# Reading a minibinder's interface with a Bacillales DUF2332 protein

The surface in question is a mostly helical patch on a DUF2332 domain-containing protein from Bacillales, where exposed leucine and tryptophan side chains lie among charged residues. A 64-residue minibinder covers it with two helices. All structures and outcomes here come from a prediction model, and no binding has been measured.

Target, possibly one domain of the full protein: MLQTKLVQTNEVRRCAYLYPSFCYIFNKVKKPLALIEIGTSSGLQLFWDQYSYSYGTDEMYGNINSNVHVTSEIRGENVPHFLKESPSVVERIGLDLHVNDLHNEEDYLWLRALIWPEHKERLEMFDQAASLVKNESVQFIEGDGVELLSSIIEQISEEAVICIFHTHVANQIPEQVKHKLEKQIQEIGAKRDVFHLYNNMWDRDLHIDYYINGNEYRETVGETEGHGKWFSWKIGNETPI

Starting binder: NSEDEAEAEELRRLLRVTYRYIMRTIADVAENGTEETAEADAAMLQFLLDVYARIYNYYIRLLQ

Folding the sequences together gives this model.
Amino acid sequence: MLQTKLVQTNEVRRCAYLYPSFCYIFNKVKKPLALIEIGTSSGLQLFWDQYSYSYGTDEMYGNINSNVHVTSEIRGENVPHFLKESPSVVERIGLDLHVNDLHNEEDYLWLRALIWPEHKERLEMFDQAASLVKNESVQFIEGDGVELLSSIIEQISEEAVICIFHTHVANQIPEQVKHKLEKQIQEIGAKRDVFHLYNNMWDRDLHIDYYINGNEYRETVGETEGHGKWFSWKIGNETPI
Amino acid sequence: NSEDEAEAEELRRLLRVTYRYIMRTIADVAENGTEETAEADAAMLQFLLDVYARIYNYYIRLLQ
């Protein structure tokens, strides 16, 4: 019954903590990533690898030639290990009850209306990201993303590592649906490597739950601010696989 | 000036789209609403009205 048009999942600045999280994932598995976003709306977060990033210094990360530049503050003593090269992404699949088409004027204006008009920086970032992404290849699937997940996984090459992610979506779904999602990811993990990157599901923190060679791992990455203005980083890169 | 007029026109477009969603929602609730959906329907309508009001208040301040 929840209306997907009211869910604001196109906060591009959230990519500020997605980028280092996917760098962490890529460093663990050293394989191309297949991205599946739940609650994708118009898919702007699926393109985290196409943006540039900085975190309070002159250092730039990601696609440094991008017209889209995402800034954020990393709080605390720890910093992510940023890769010299961006992770390789070979699939982009966006799941939503209603997908917003960036080519459709009504859909575009609606997404802008959800961004408060005094938030000029957010509006500009949204417009710049939309311009970059609107002509790119993404597989959008309208429907119950949790119900569709197993069939989607069957279509993804074994050469890629499955990364299922969502930001500020899980707090809007019923508890039984959260448990069903976790069970489905566990079942996938029994058969192949899979990562689940999420926040605001059982608590407010960003988590990476994953399965490698059938073994379950759970890591708490840190706190995330709702619009991606800051985050904390608590995991290290010193632990070998 | 021309920047303020361009911004005002954009805000009017946003208000028109939001208004269409409000009216669409009212019609949907009138046609398909039940006692079981009533609380969720009211919350969605209130959210849309809040979005409209925030855009409208900003628009009015811009015209000053």

Each candidate makes substitutions in the binder and is compared with the baseline, the best design up to that point.

## 1. L14H/R54K

Binder L14 rests on target L109 and A113, while R54 lies against target W116 and forms a salt bridge with E118. The candidate ranks far worse, and the model cannot place it confidently. A polar ring may suit the hydrophobic spot at 14 poorly, though the lysine could also contribute.

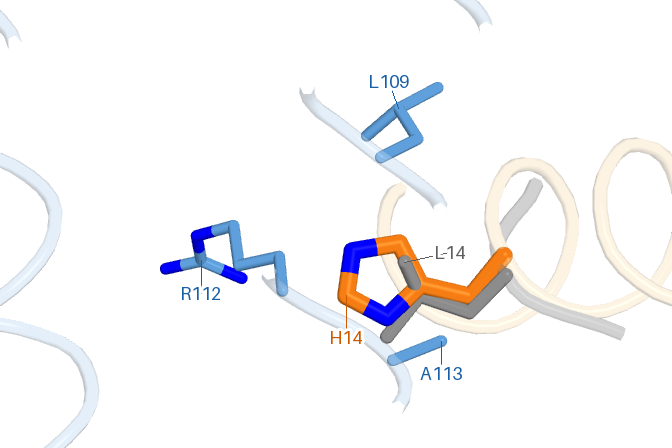
L14H near target L109, R112 and A113, with the old side chain gray, the new one orange and target residues blue. Here and below, any dashes link polar atoms that lie close in one sampled model; the text follows the consensus of the predictions, so the two can differ.

## 2. R13E/Y58W

R13 pairs with target E105 and touches L109; Y58 covers target P117 and E118 and hydrogen-bonds to K120. Predicted binding is greatly reduced. No reliable pose emerges, but charge repulsion from target E105 and the loss of the tyrosine hydroxyl are both plausible causes.

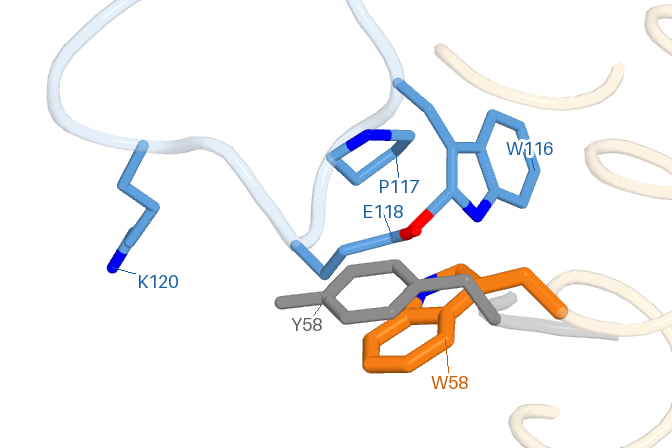
Y58W beside target W116, P117, E118 and K120.

## 3. E10Y/R54H

E10 forms a salt bridge with target R112, and R54 meets target W116 and E118. Predicted affinity is much higher, making this the new baseline.

Y10 hydrogen-bonds to target R112 and packs against both it and L109. H54 touches target W116 and P117 and hydrogen-bonds to E118. Either ring may help by covering more surface while keeping a polar partner. The gain comes even though Y21 leaves target E106, M44 leaves Q3, and Y58 loses its bond to K120.

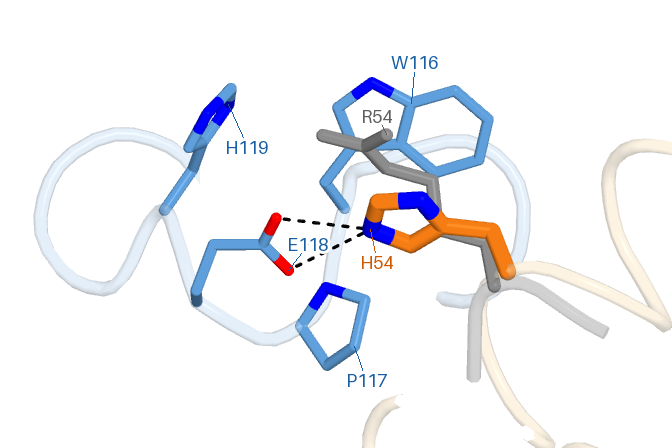
R54H with target W116, P117, E118 and H119.

## 4. Y21R/D50N

Y21 leans on target W110, whereas D50 has no lasting target contact. The pair is predicted to be beneficial and is carried forward. R21 still touches W110 and N50 finds no partner, so contacts do not explain the gain. Both substitutions make the binder more positive, which may suit the target's acidic residues.

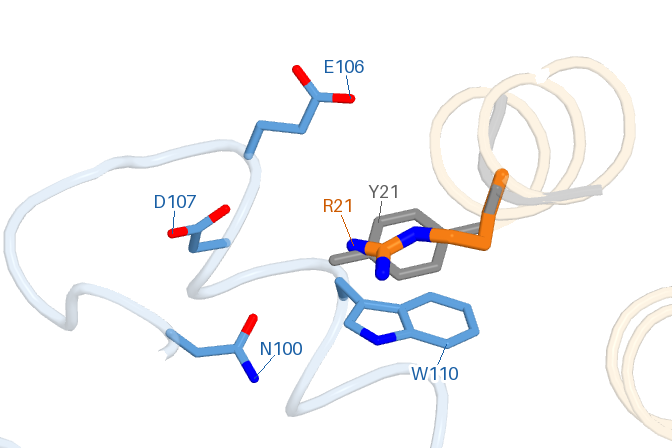
Y21R among target N100, E106, D107 and W110.

## 5. R13K/R24Y

These binder arginines form salt bridges, R13 with target E105 and R24 with E106; R13 also touches L109. Predicted binding is essentially unchanged, and the baseline stays. K13 keeps only the L109 contact, and Y24 has no steady partner, suggesting that neither bridge is essential.

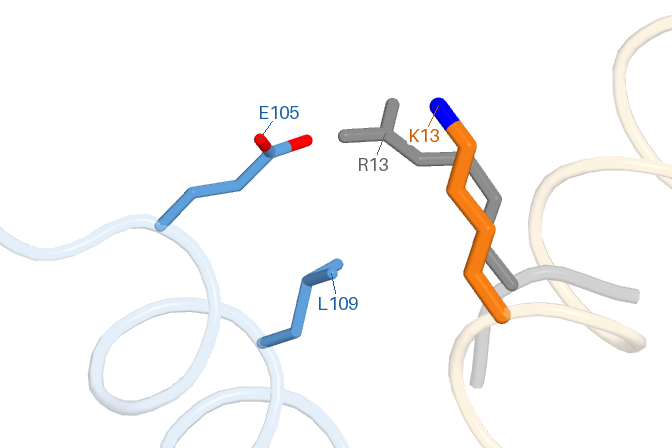
R13K next to target E105 and L109.

## 6. V17F/Y58N

V17 nestles against target E106, L109 and W110, and Y58 covers target P117 and E118. This candidate ranks far worse. F17 keeps the same neighbors, but binder T18 loses target W110, perhaps because the larger ring crowds the site. N58 hydrogen-bonds to E118 but gives up the tyrosine's packing, another possible cost.

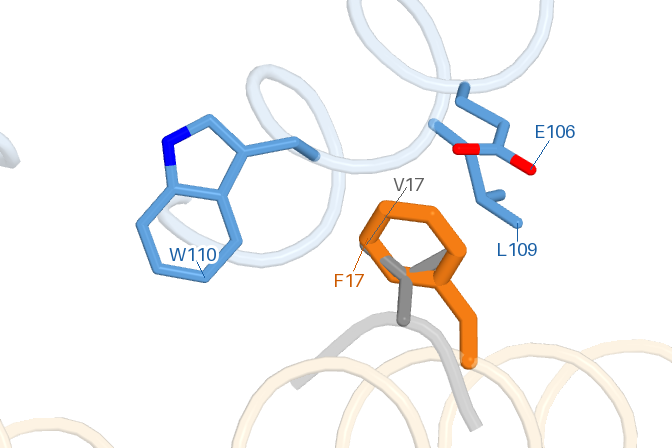
V17F against target E106, L109 and W110.

## 7. T18V/L48M

Both T18 and L48 touch target W110, from different binder helices. Predicted binding is improved, and the baseline takes on both substitutions.

V18 and M48 remain on W110, where swapping a hydroxyl for a methyl and adding a flexible side chain may improve the fit. Binder R21 also gains a hydrogen bond to target N100 and a salt bridge to D107, while H54 stops packing against target E118 but keeps its hydrogen bond.

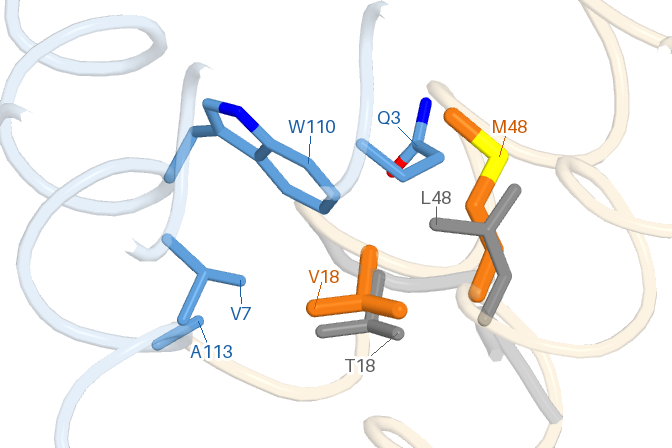
T18V and L48M with target Q3, V7, W110 and A113.

## 8. E7K/L14K

E7 pairs with target K120, and L14 sits on target L109 and A113. The combination is predicted to be strongly deleterious. K7 loses the bridge, K14 lies against the like-charged target R112, and binder V51 loses target A113. Repulsion and lost hydrophobic packing probably both contribute.

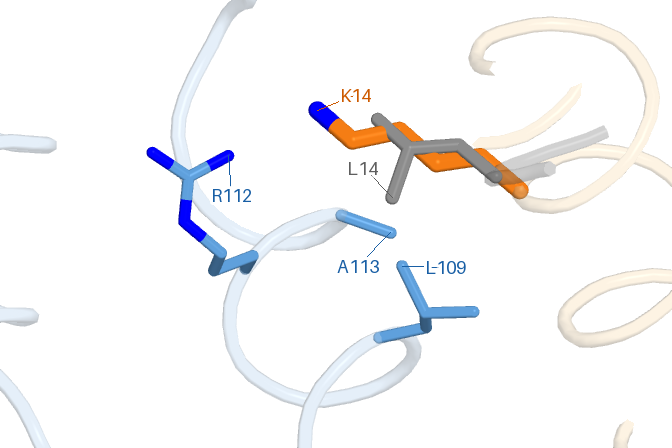
L14K near target L109, R112 and A113.

## 9. R21W/M44Q

R21 engages target N100, D107 and W110, while M44 has no persistent contact. Predicted affinity is lower. W21 packs against target H98 and W110, and H54 regains its packing on target E118, but Q44 stays unengaged. Losing the arginine's polar interactions is a likely cost.

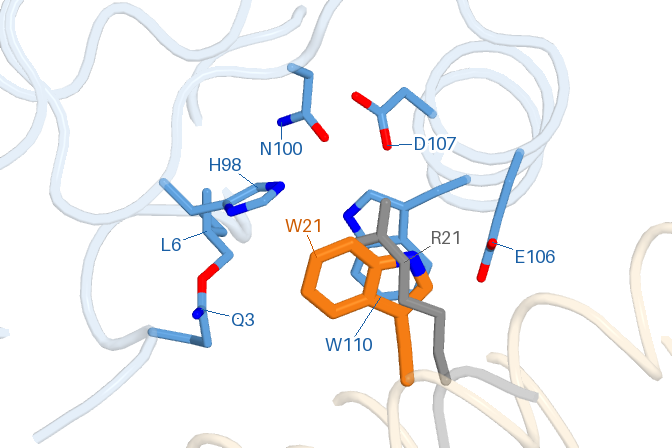
R21W among target Q3, L6, H98, N100, E106, D107 and W110.

## 10. M44Q/H54I

M44 lacks a steady partner; H54 touches target W116 and hydrogen-bonds to E118. The result ranks worse. Q44 now reaches target L6, and I54 keeps W116 but cannot make the hydrogen bond. That loss may matter, though M44Q is shared with the previous candidate and could be hurting both.

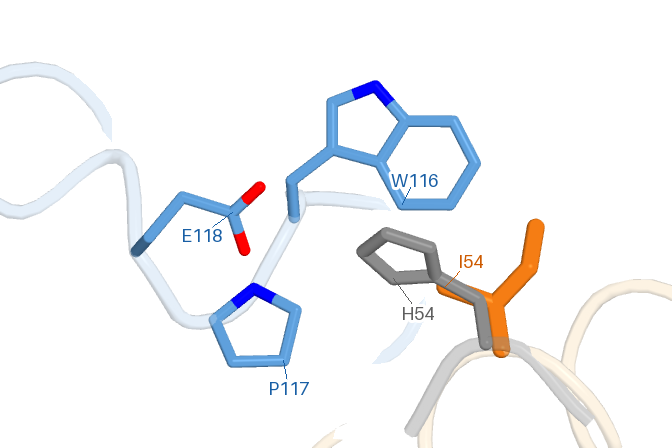
H54I beside target W116, P117 and E118.

## 11. M48S/V51T

M48 packs against target W110, and V51 against target A113. With these substitutions, predicted binding is reduced. S48 and T51 only graze those partners. Serine is much shorter than methionine and both replacements are polar, so the hydrophobic center is probably less well covered.

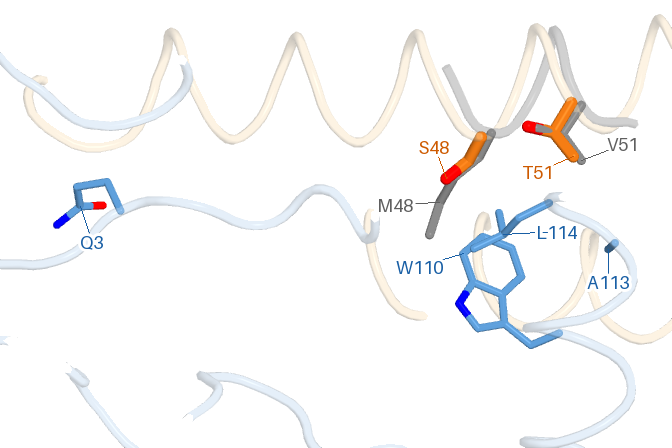
M48S and V51T with target Q3, W110, A113 and L114.

## 12. R21W/F47K

R21 reaches target N100, D107 and W110, and F47 lies on target V7 and L114. Predicted affinity is lower. W21 touches target L6, H98 and W110, and M48 picks up target L6 and V7, while K47 keeps only V7. The added packing apparently cannot offset losing the arginine's polar bonds, the L114 contact, or both.

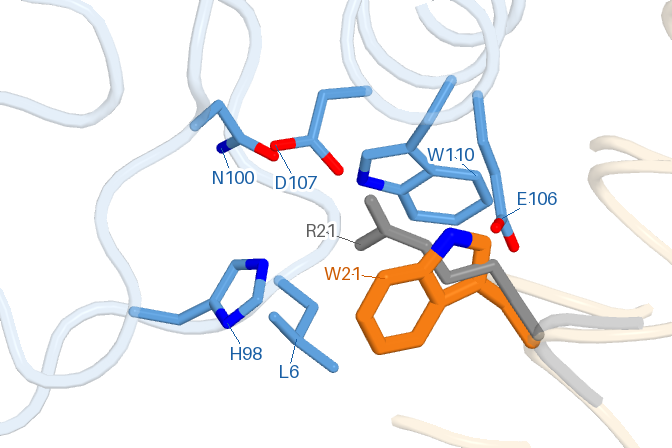
R21W with target L6, H98, N100, E106, D107 and W110.

## 13. V17N/R21L

V17 contacts target E106, L109 and W110; R21 shares W110 and bonds to target N100 and D107. The candidate ranks far worse, and its placement is uncertain. Putting an amide into a largely hydrophobic site and removing a charge near D107 could each be responsible.

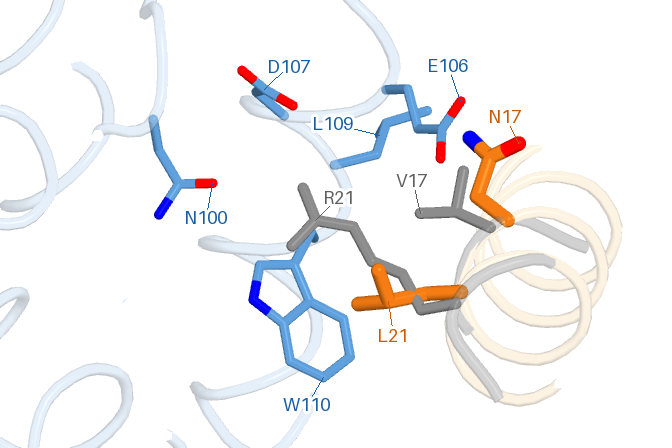
V17N and R21L, overlaid on the baseline's pose, with target N100, E106, D107, L109 and W110.

## 14. R13W/F47I

R13 bridges to target E105 and touches L109, while F47 spans target V7 and L114. Predicted binding is sharply reduced. W13 packs against E105 and L109 without the bridge, and I47 misses L114. Since candidate 5 tolerates losing that bridge, tryptophan's bulk, the lost positive charge or the missing L114 contact seems a likelier cause.

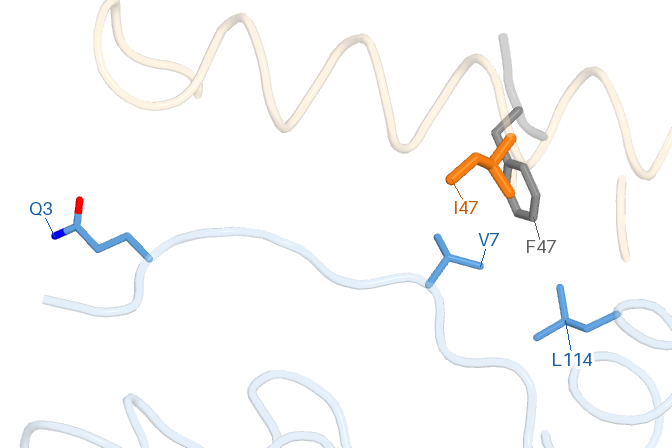
F47I near target Q3, V7 and L114.

## 15. E7L/V17F

E7 forms a salt bridge with target K120, and V17 meets target E106, L109 and W110. Predicted affinity is much lower. L7 has no stable partner, and F17 keeps the valine's neighbors. Binder F47 gains target W110, but V18 loses it and R21 loses its bonds to target N100 and D107. As in candidate 6, this suggests crowding by F17, though the lost K120 bridge may also count.

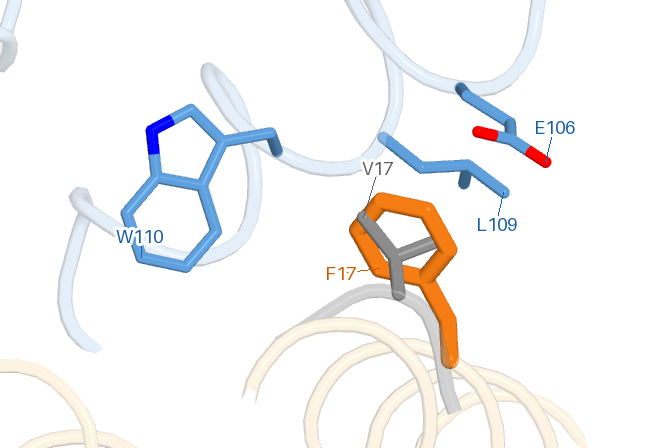
V17F beside target E106, L109 and W110.

## The resulting design

The best design is candidate 7, which carries E10Y/T18V/Y21R/L48M/D50N/R54H. It ranks far better than the start and has a confidently predicted interface.

Final binder: NSEDEAEAEYLRRLLRVVYRRIMRTIADVAENGTEETAEADAAMLQFMLNVYAHIYNYYIRLLQ

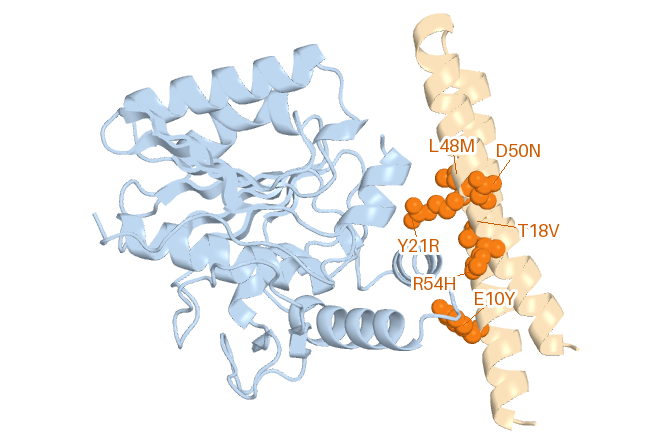
The whole complex, with the target pale blue, the binder pale orange and side chains that differ from the start as orange spheres.

## What this target wants from a binder

Substitutions come in pairs throughout, so preferences at single positions are inferences. The predictions favor a closely fitted hydrophobic center over target L109, W110, A113 and L114. On the binder, that means leucine at 14, small valines at 17, 18 and 51, phenylalanine at 47 and methionine at 48.

Around that center, they favor side chains that combine packing with polar bonds: binder Y10 at target R112, R21 at target W110, N100 and D107, and H54 at target W116 and E118. Binder E7 pairing with target K120 and Y58 covering target P117 and E118 also look worth keeping. The salt bridges from binder 13 and 24 appear dispensable, although 13 may still prefer a positive charge.

The predictions argue against bulk at binder position 17, polar or charged residues in the hydrophobic center, like charges facing each other, and trading the polar groups at 21 or 54 for packing alone.